# Side-chain replacements in a nanobody designed against an aspartate/glutamate/uridylate kinase

## The starting design

The target is an aspartate/glutamate/uridylate kinase from Chromatiaceae, possibly a single domain of the protein. All structures and outcomes here are computed, and none has been tested experimentally.

Target sequence: MWVVKLGGSLYESHYLPRWLQRLATYEGQIVIVPGGGPFADQVRHAQNRWRIADACAHAMALLAMEQFGRLLQGLEPRLCLAASRKDIKQALSQQRVPIWLPAAELLDQPAIPESWEVTSDSLAVWLSGQLKARRLVLIKQARLSEPVISARALAAQGIVDAAFPHFLHSLTVPCYCITADDYLQITRTGMANMGTRICPDK

Starting nanobody sequence: QVQLVESGGGLVQPGGSLRLSCVDSRSISAFYSRNWYRQAPGKERELVAALLGSGGTLYADSVKGRFTISRDNAKNTVYLQMRDLKPEDTAVYYCNLQDTFDPENSPWGQGTQVTVSS

Here is the predicted structure of the unmutated complex.
């Protein structure tokens, strides 16, 4: 099974419906991790305006990911919503493509770090480990020409957050970056080009 | 719109100290990883230090024990305190307030030059 992260920057992309159609018709197992999209922008605005505590803003940011996830499902009704790892596994067993709604699982799990170093890209890494995914795929606006890039180099280009290399180092899941306009790389049976391989540090 | 202004660069002798500042015209929030990157001529940009929204810190191995990242939320300012500077620290230093949920749209500063030479 693959974990596919659809970043919030795709909200502005006309490729978004094409990606959703391709993910919905892929015959293998896929789990979608949504970014925050414009809904996370509003949480940031609210925190700056009302000076709300970081813990409250973090909880609201997880809910922003859920709002974006529900938008994705609204754009492609063949996708389904899953609020737990159990619901994800059930959806996959039914040959459905779940969009992860992270808030209930992360807010109600005291053993999961509630720190801000757990970003949407890092949450996709974390979920990939929890589900024992075969691959993690990040969909990004940036175009990379290299077949392989280090996680540190990717962060230095601003494509992933600065903490991402740290989280990727602790996982064995192969990670790939595909540019947003390459949605044709996903076919019904596989992926024609995996994009750029993201290597852990070293 | 976000405006980042770096300051505090300059010419310094080996062993010297500088403090870089990065001012954001908006309030610094928990949604930003507050990063200092540097790029020396002919080299790739590299992370120097990051202050995560949780308060956690990351440092490049080459600067651990010499550089300290910090913030002053009342002044919307992120600092990079550099001590025991070496010629290999010569670079343009960039501030970056990276969005935890959309890192590709995160603003970068214009950069401030740090030159360490005798």
């Amino acid at each position: 099974m693959w974990v596919v992260k659809l970043g919030g920057s795709l909200y502005e992309s006309h490729y978004l419906p094409r990606w959703l159609q391709r993910l919905a018709t892929y015959e293998g197992q896929i789990v979608i991790v949504p970014g925050g999209g414009p809904f996370a922008d509003q949480v940031r605005h609210a925190q700056n305006r009302w000076r709300i505590a970081d813990a409250c803003a973090h909880a609201m940011a997880l809910l922003a990911m859920e709002q974006f996830g529900r938008l994705l499902q609204g754009l492609e009704p063949r996708l389904c919503l899953a609020a737990s790892r159990k619901d994800i596994k059930q959806a996959l067993s039914q040959q459905r493509v779940p969009i992860w709604l992270p808030a209930a699982e992360l807010l109600d799990q005291p053993a999961i770090p509630e720190s801000w170093e757990v970003t949407s890209d890092s949450l996709a890494v974390w979920l990939s480990g929890q589900l024992k995914a075969r691959r993690l795929v990040l969909i990004k606006q940036a175009r990379l020409s290299e077949p392989v890039i280090s996680a540190r180099a990717l962060a230095a280009q601003g494509i992933v957050d600065a903490a991402f290399p740290h989280f990727l180092h602790s996982l064995t899941v192969p990670c790939y970056c595909i540019t947003a306009d390459d949605y044709l790389q996903i076919t019904r049976t596989g992926m024609a080009n995996m994009g750029t391989r993201i290597c852990p540090d070293k | 719109q976000v405006q980042l202004v770096e300051s505090g660069g300059g010419l310094v002798q080996p062993g010297g100290s500088l403090r870089l500042s990065c001012v954001d015209s908006r309030s610094i929030s928990a949604f930003y990883s507050r990063n200092w990157y540097r790029q020396a001529p002919g080299k790739e940009r590299e992370l120097v230090a990051a202050l995560l929204g949780s308060g956690g810190t990351l440092y490049a191995d080459s600067v651990k024990g010499r550089f300290t990242i910090s913030r002053d939320n009342a002044k919307n300012t992120v600092y990079l305190q550099m001590r025991d500077l070496k010629p290999e620290d010569t670079a343009v230093y960039y501030c970056n307030l990276q969005d935890t949920f959309d890192p590709e749209n995160s603003p970068w500063g214009q950069g401030t030059q740090v030159t360490v030479s005798s």

Residues are numbered sequentially along each chain, without an antibody numbering scheme.

The binder's CDR1 lies against the target helices bearing Val43, Arg44, Asp54 and Ala61. CDR2 meets target Glu117 and Ala163, while framework residues cover target Ala155, Ala156 and Ala162. In CDR3, Phe101 packs among target Ala40, Ala61, Met65 and Ser120, and Gln98 and Glu104 hydrogen-bond to target loop backbones. Each variant is built on the best design so far, the parent, and compared with it.

## The binding loops and the Glu117–Ser120 segment

The variant with S54F and F101Y scores below the parent. Phe54 gives up serine's hydrogen bond to target Glu117 and lies against His58 and Val118. Tyr101 keeps most of the phenylalanine's contacts, exchanges target Ala40 for Val118 and adds a backbone hydrogen bond to Ser120. The lost bond, or a hydroxyl in largely nonpolar surroundings, may outweigh these gains.

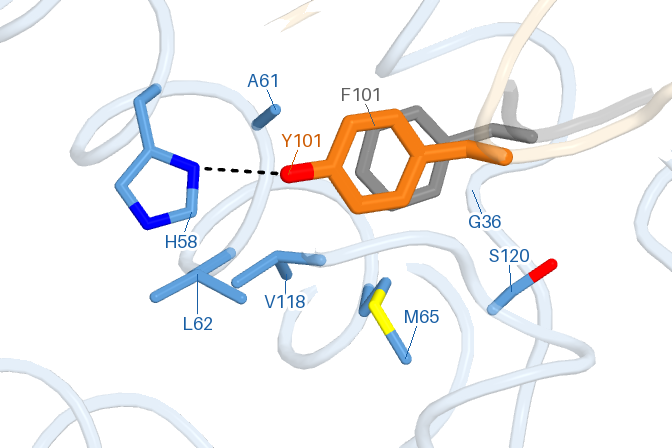
F101Y near target Ala61, Met65, Val118 and Ser120, with the old side chain gray, the new one orange and target residues blue. Only one of the repeated predictions is pictured each time, with dashes for its possible hydrogen bonds; only those that persist from model to model count as bonds in the text.

Y32K with T100S is predicted to be deleterious, and the model cannot place the variant reliably. In the parent, Tyr32 rests on target Arg44 and Thr100 on target Thr119. Lysine may be repelled by the arginine, while serine lacks threonine's methyl group for packing.

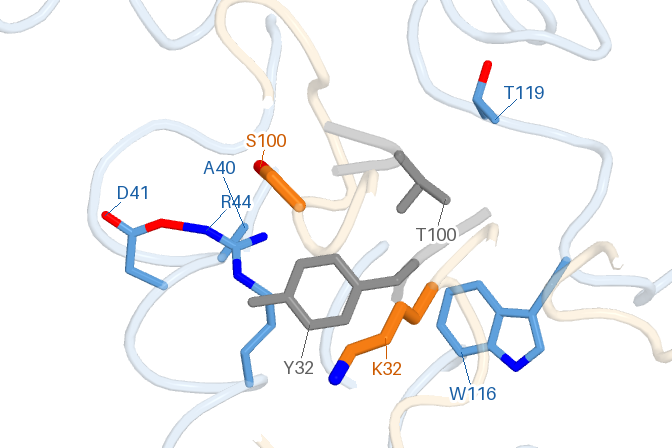
T100S and Y32K, laid onto the parent's pose, with target Asp41, Arg44 and Thr119.

With L52P and G53A in CDR2, the modelled interface deteriorates sharply, leaving no dependable binding mode. Leu52 spans target Glu117 and Ala163 in the parent, and Gly53 only grazes target Asp54. Proline shortens that reach, and both replacements could restrict the loop's backbone.

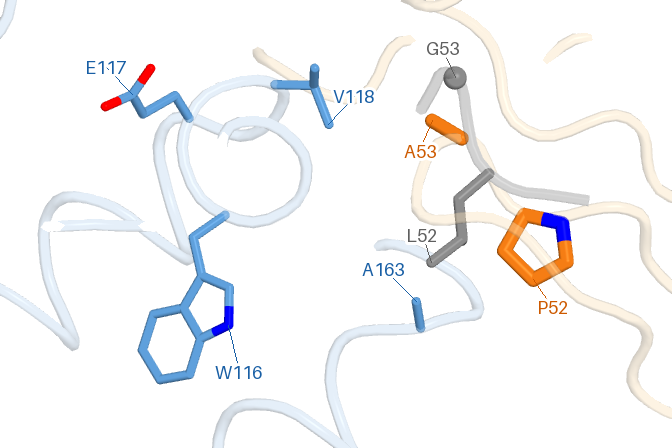
L52P and G53A near target Trp116, Glu117 and Ala163.

The A50G and L58I variant underperforms in silico, and its placement is uncertain. The parent's Ala50 brushes target Ala162, and Leu58 covers Ala163. These modest contacts do not explain the result.

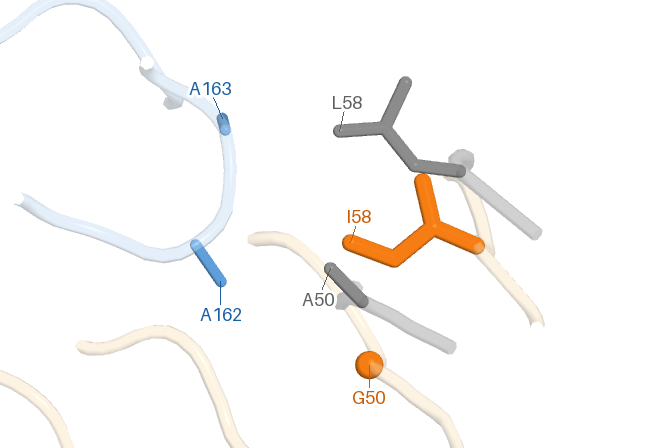
L58I and A50G beside target Ala162 and Ala163.

Q98N with E104Q makes the nanobody much less likely to bind, by the model, which finds no convincing arrangement. The parent's Gln98 bonds to the backbone of target Val160 and Ala162, which the shorter asparagine may not reach. Glu104 bonds to the backbone of target Gln141 and Ala142 beside Lys140, a setting that plausibly favors a negative charge.

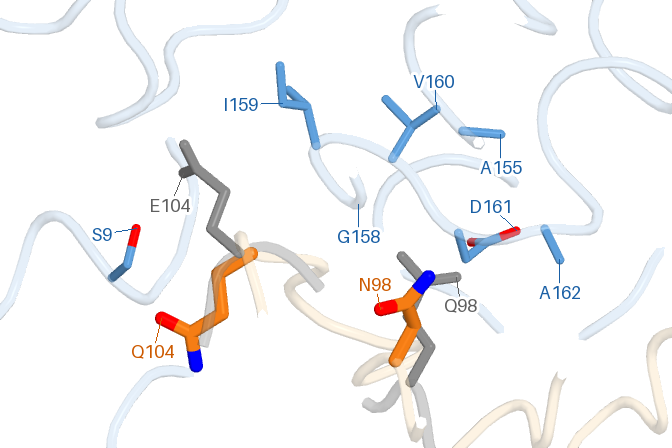
E104Q and Q98N with the target segment from Gly158 to Ala162.

G53K combined with L58F scores far below the parent and yields no trustworthy complex. Lysine puts a long side chain where glycine had none, and phenylalanine is bulkier than the leucine on target Ala163. Crowding at either site is possible.

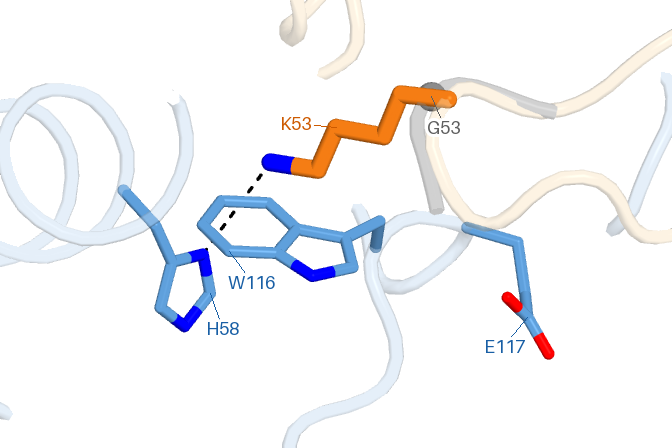
G53K near target His58, Trp116 and Glu117.

## The Arg44 helix and the Thr119 contact

A variant carrying A30S, F31L, L58I and T100L outperforms the parent in silico. Ser30 keeps alanine's contact with target Asp54 and adds hydrogen bonds to it and to Gln47. Leu31 retains target Val43, Arg44 and Ala61 but loses Ala57, and Ile58 still covers target Ala163. Leu100 stays on target Thr119 and pairs backbones with Ser120. The added polar bonds may help, although no replacement can be credited alone. This variant becomes the parent.

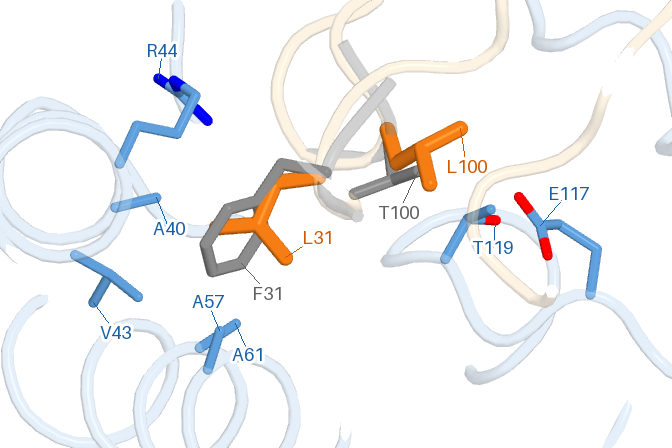
F31L and T100L with target Val43, Arg44, Ala61 and Thr119.

S54V with F101P is predicted to be strongly deleterious. Val54 touches target His58 and Glu117 but loses serine's hydrogen bonds to the glutamate. Pro101 gains target Ala40 and backbone bonds to Ser120, yet no longer reaches Ala61. New bonds elsewhere, including a salt bridge from binder Arg71 to target Asp54, apparently cannot offset the missing hydroxyl or aromatic ring.

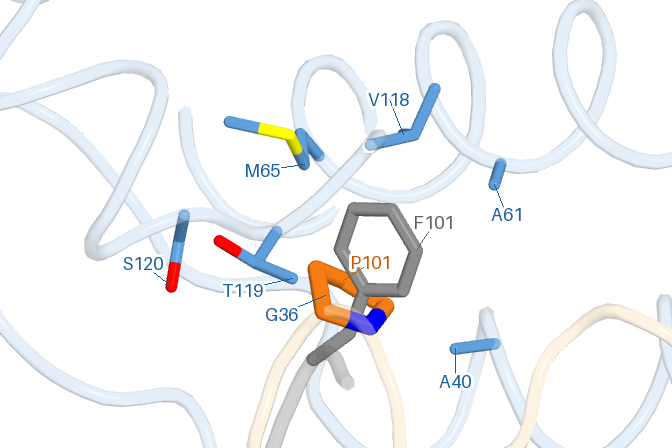
F101P among target Ala40, Ala61, Met65 and Ser120.

The modelled interface deteriorates with S30T and L100Q. Thr30 keeps its backbone bond to target Gln47 but loses the side-chain bonds to Gln47 and Asp54, perhaps because its methyl group turns the hydroxyl away. The polar Gln100 still touches target Thr119, but the backbone pairing with Ser120 disappears.

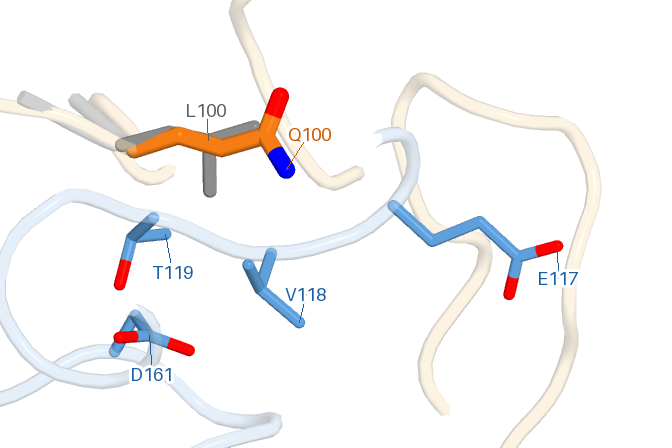
L100Q near target Glu117, Thr119 and Asp161.

Together, S29G, Y32R, L52M and D102G score far below the parent, with no reliable placement. The glycines remove side chains that bonded to target Gln47 and Ser9, respectively, and may loosen their loops. Arg32 would bring positive charge toward target Arg44, and methionine is more flexible than the leucine on target Glu117 and Ala163. Any of these could contribute.

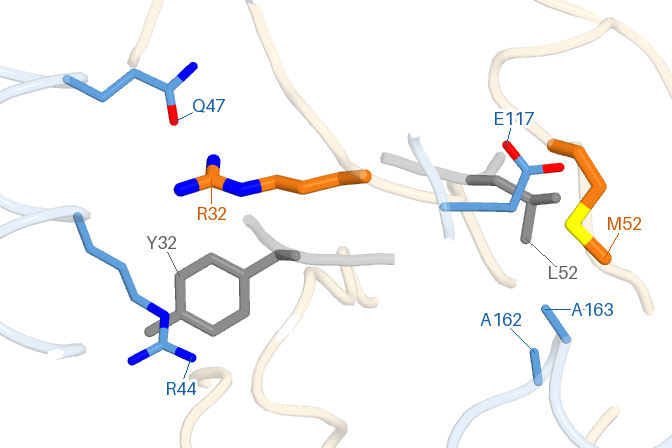
L52M and Y32R with target Arg44, Glu117 and Ala163.

Y32I with L100V makes the design more likely to bind, by the model. Ile32 rests on target Arg44 as tyrosine did. Val100 keeps target Thr119, adds Asp161 and gains further backbone bonding to Ser120, suggesting that a compact nonpolar side chain fits here. Binder Asp102 now lies near the like-charged target Asp41. Both replacements are carried forward.

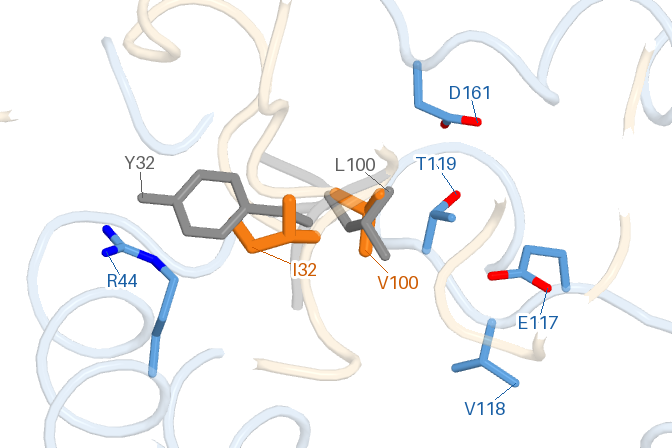
L100V and Y32I with target Arg44, Thr119 and Asp161.

## The CDR3 tip and the surfaces around it

F101M with P103F underperforms by a wide margin in silico, and the model settles on no credible complex. The parent's Phe101 packs among target Ala61, Met65, Val118, Thr119 and Ser120 and pairs backbones with Gly36, while Pro103 lies on target Ile159 and Val160. Exchanging these rings may cost both fit and loop rigidity.

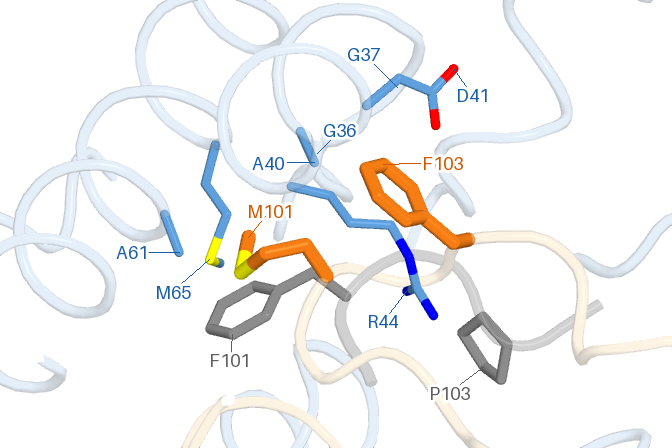
F101M and P103F near target Gly36, Ala40, Ala61 and Met65.

I32Y with N105D scores below the parent. The restored tyrosine contacts target Arg44 as isoleucine does, whereas Asp105 loses asparagine's contact with target Ser9 and finds no steady partner. Binder Gly53 and Ser54 also lose backbone bonds to target Glu117, hinting at a shift across the interface.

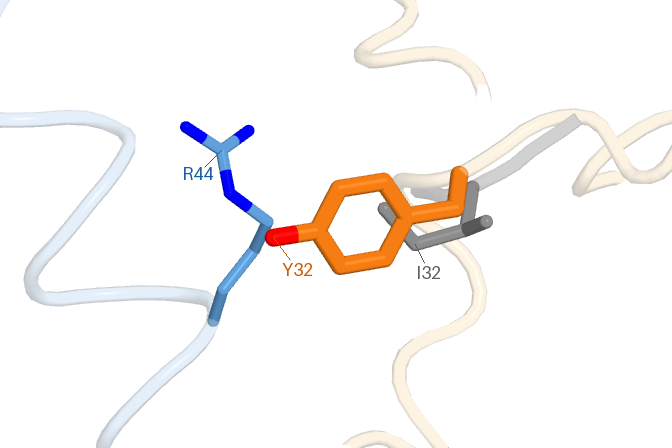
I32Y beside target Arg44.

The modelled interface improves with I32S and D102N, and this variant becomes the parent. Ser32 makes only glancing contact with target Arg44, so close packing there seems dispensable. Asn102 keeps the bond to the target Ser9 backbone, touches Gly37 and hydrogen-bonds to Asp41, which aspartate faced with a like charge. Relief of that repulsion is a plausible explanation, though D102N is not tested alone.

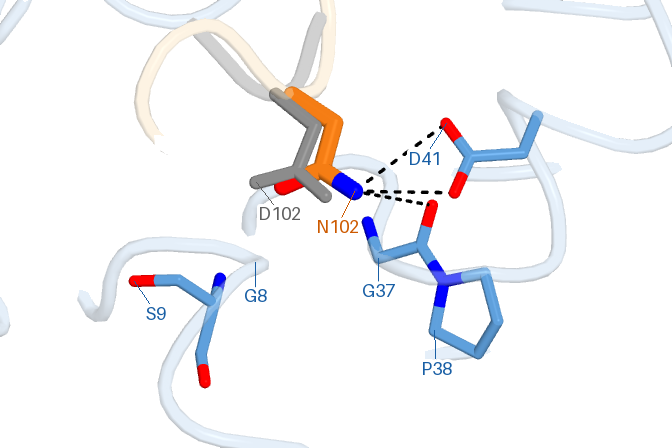
D102N among target Ser9, Gly37 and Asp41.

The combination of R26I, S30T, P103L and E104Q is predicted to be highly deleterious and leaves the binding mode unresolved. Ile26 removes a like charge near target Arg44, but any benefit is masked. Thr30 may disturb serine's bonding to target Gln47, Leu103 replaces the rigid proline on target Val160, and Gln104 removes the charge beside target Lys140.

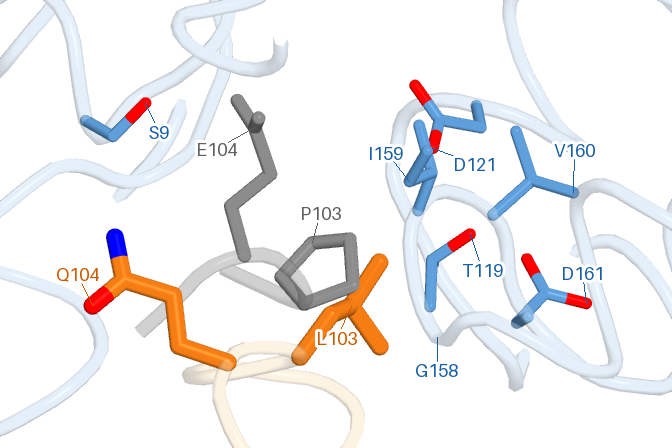
P103L and E104Q near target Ser9, Ile159, Val160 and Asp161.

With L52E and F101V, the nanobody is far less likely to bind, by the model, and cannot be positioned with confidence. Glu52 would put an acid where leucine lies against target Glu117. Valine is probably too small to fill the phenylalanine's place by target Ala61 and Met65.

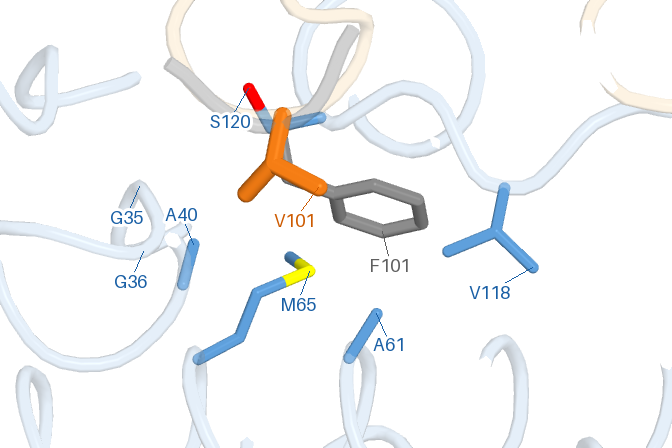
F101V among target Ala61, Met65, Val118 and Ser120.

## What the predictions favor at this interface

The best design carries A30S, F31L, Y32S, L58I, T100V and D102N relative to the start. It scores far above the starting nanobody, although its predicted interface is only moderately confident.

Final nanobody sequence: QVQLVESGGGLVQPGGSLRLSCVDSRSISSLSSRNWYRQAPGKERELVAALLGSGGTIYADSVKGRFTISRDNAKNTVYLQMRDLKPEDTAVYYCNLQDVFNPENSPWGQGTQVTVSS

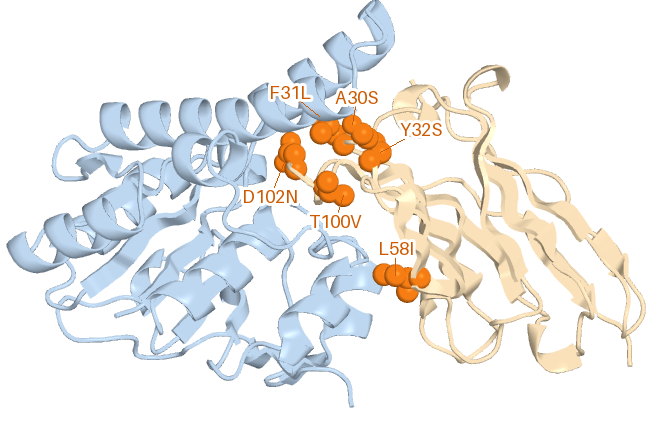
The final complex, with the target pale blue, the binder pale orange and side chains that differ from the start as orange spheres.

Every variant combines replacements, so preferences at single positions are inferences. In CDR3, the predictions favor a compact nonpolar residue at 100 against target Thr119, phenylalanine at 101 against target Ala61 and Met65, and a neutral amide at 102 beside target Asp41. They also favor keeping Pro103, together with Gln98 and Glu104, which bond to the target backbone.

In CDR1, the model prefers serine at 30 facing target Gln47, accepts leucine at 31 on target Val43 and Ala61, and accommodates a small neutral residue at 32. In CDR2, it favors Leu52, Gly53 and Ser54 around target Glu117, with an aliphatic residue at 58 on target Ala163.

The predictions argue against positive charge at binder position 32 near target Arg44, and against acids at 52 and 102 near target Glu117 and Asp41. They likewise disfavor threonine at 30, a nonpolar residue at 54, a side chain at 53, and the loss of Phe101, Pro103 or the charge at 104.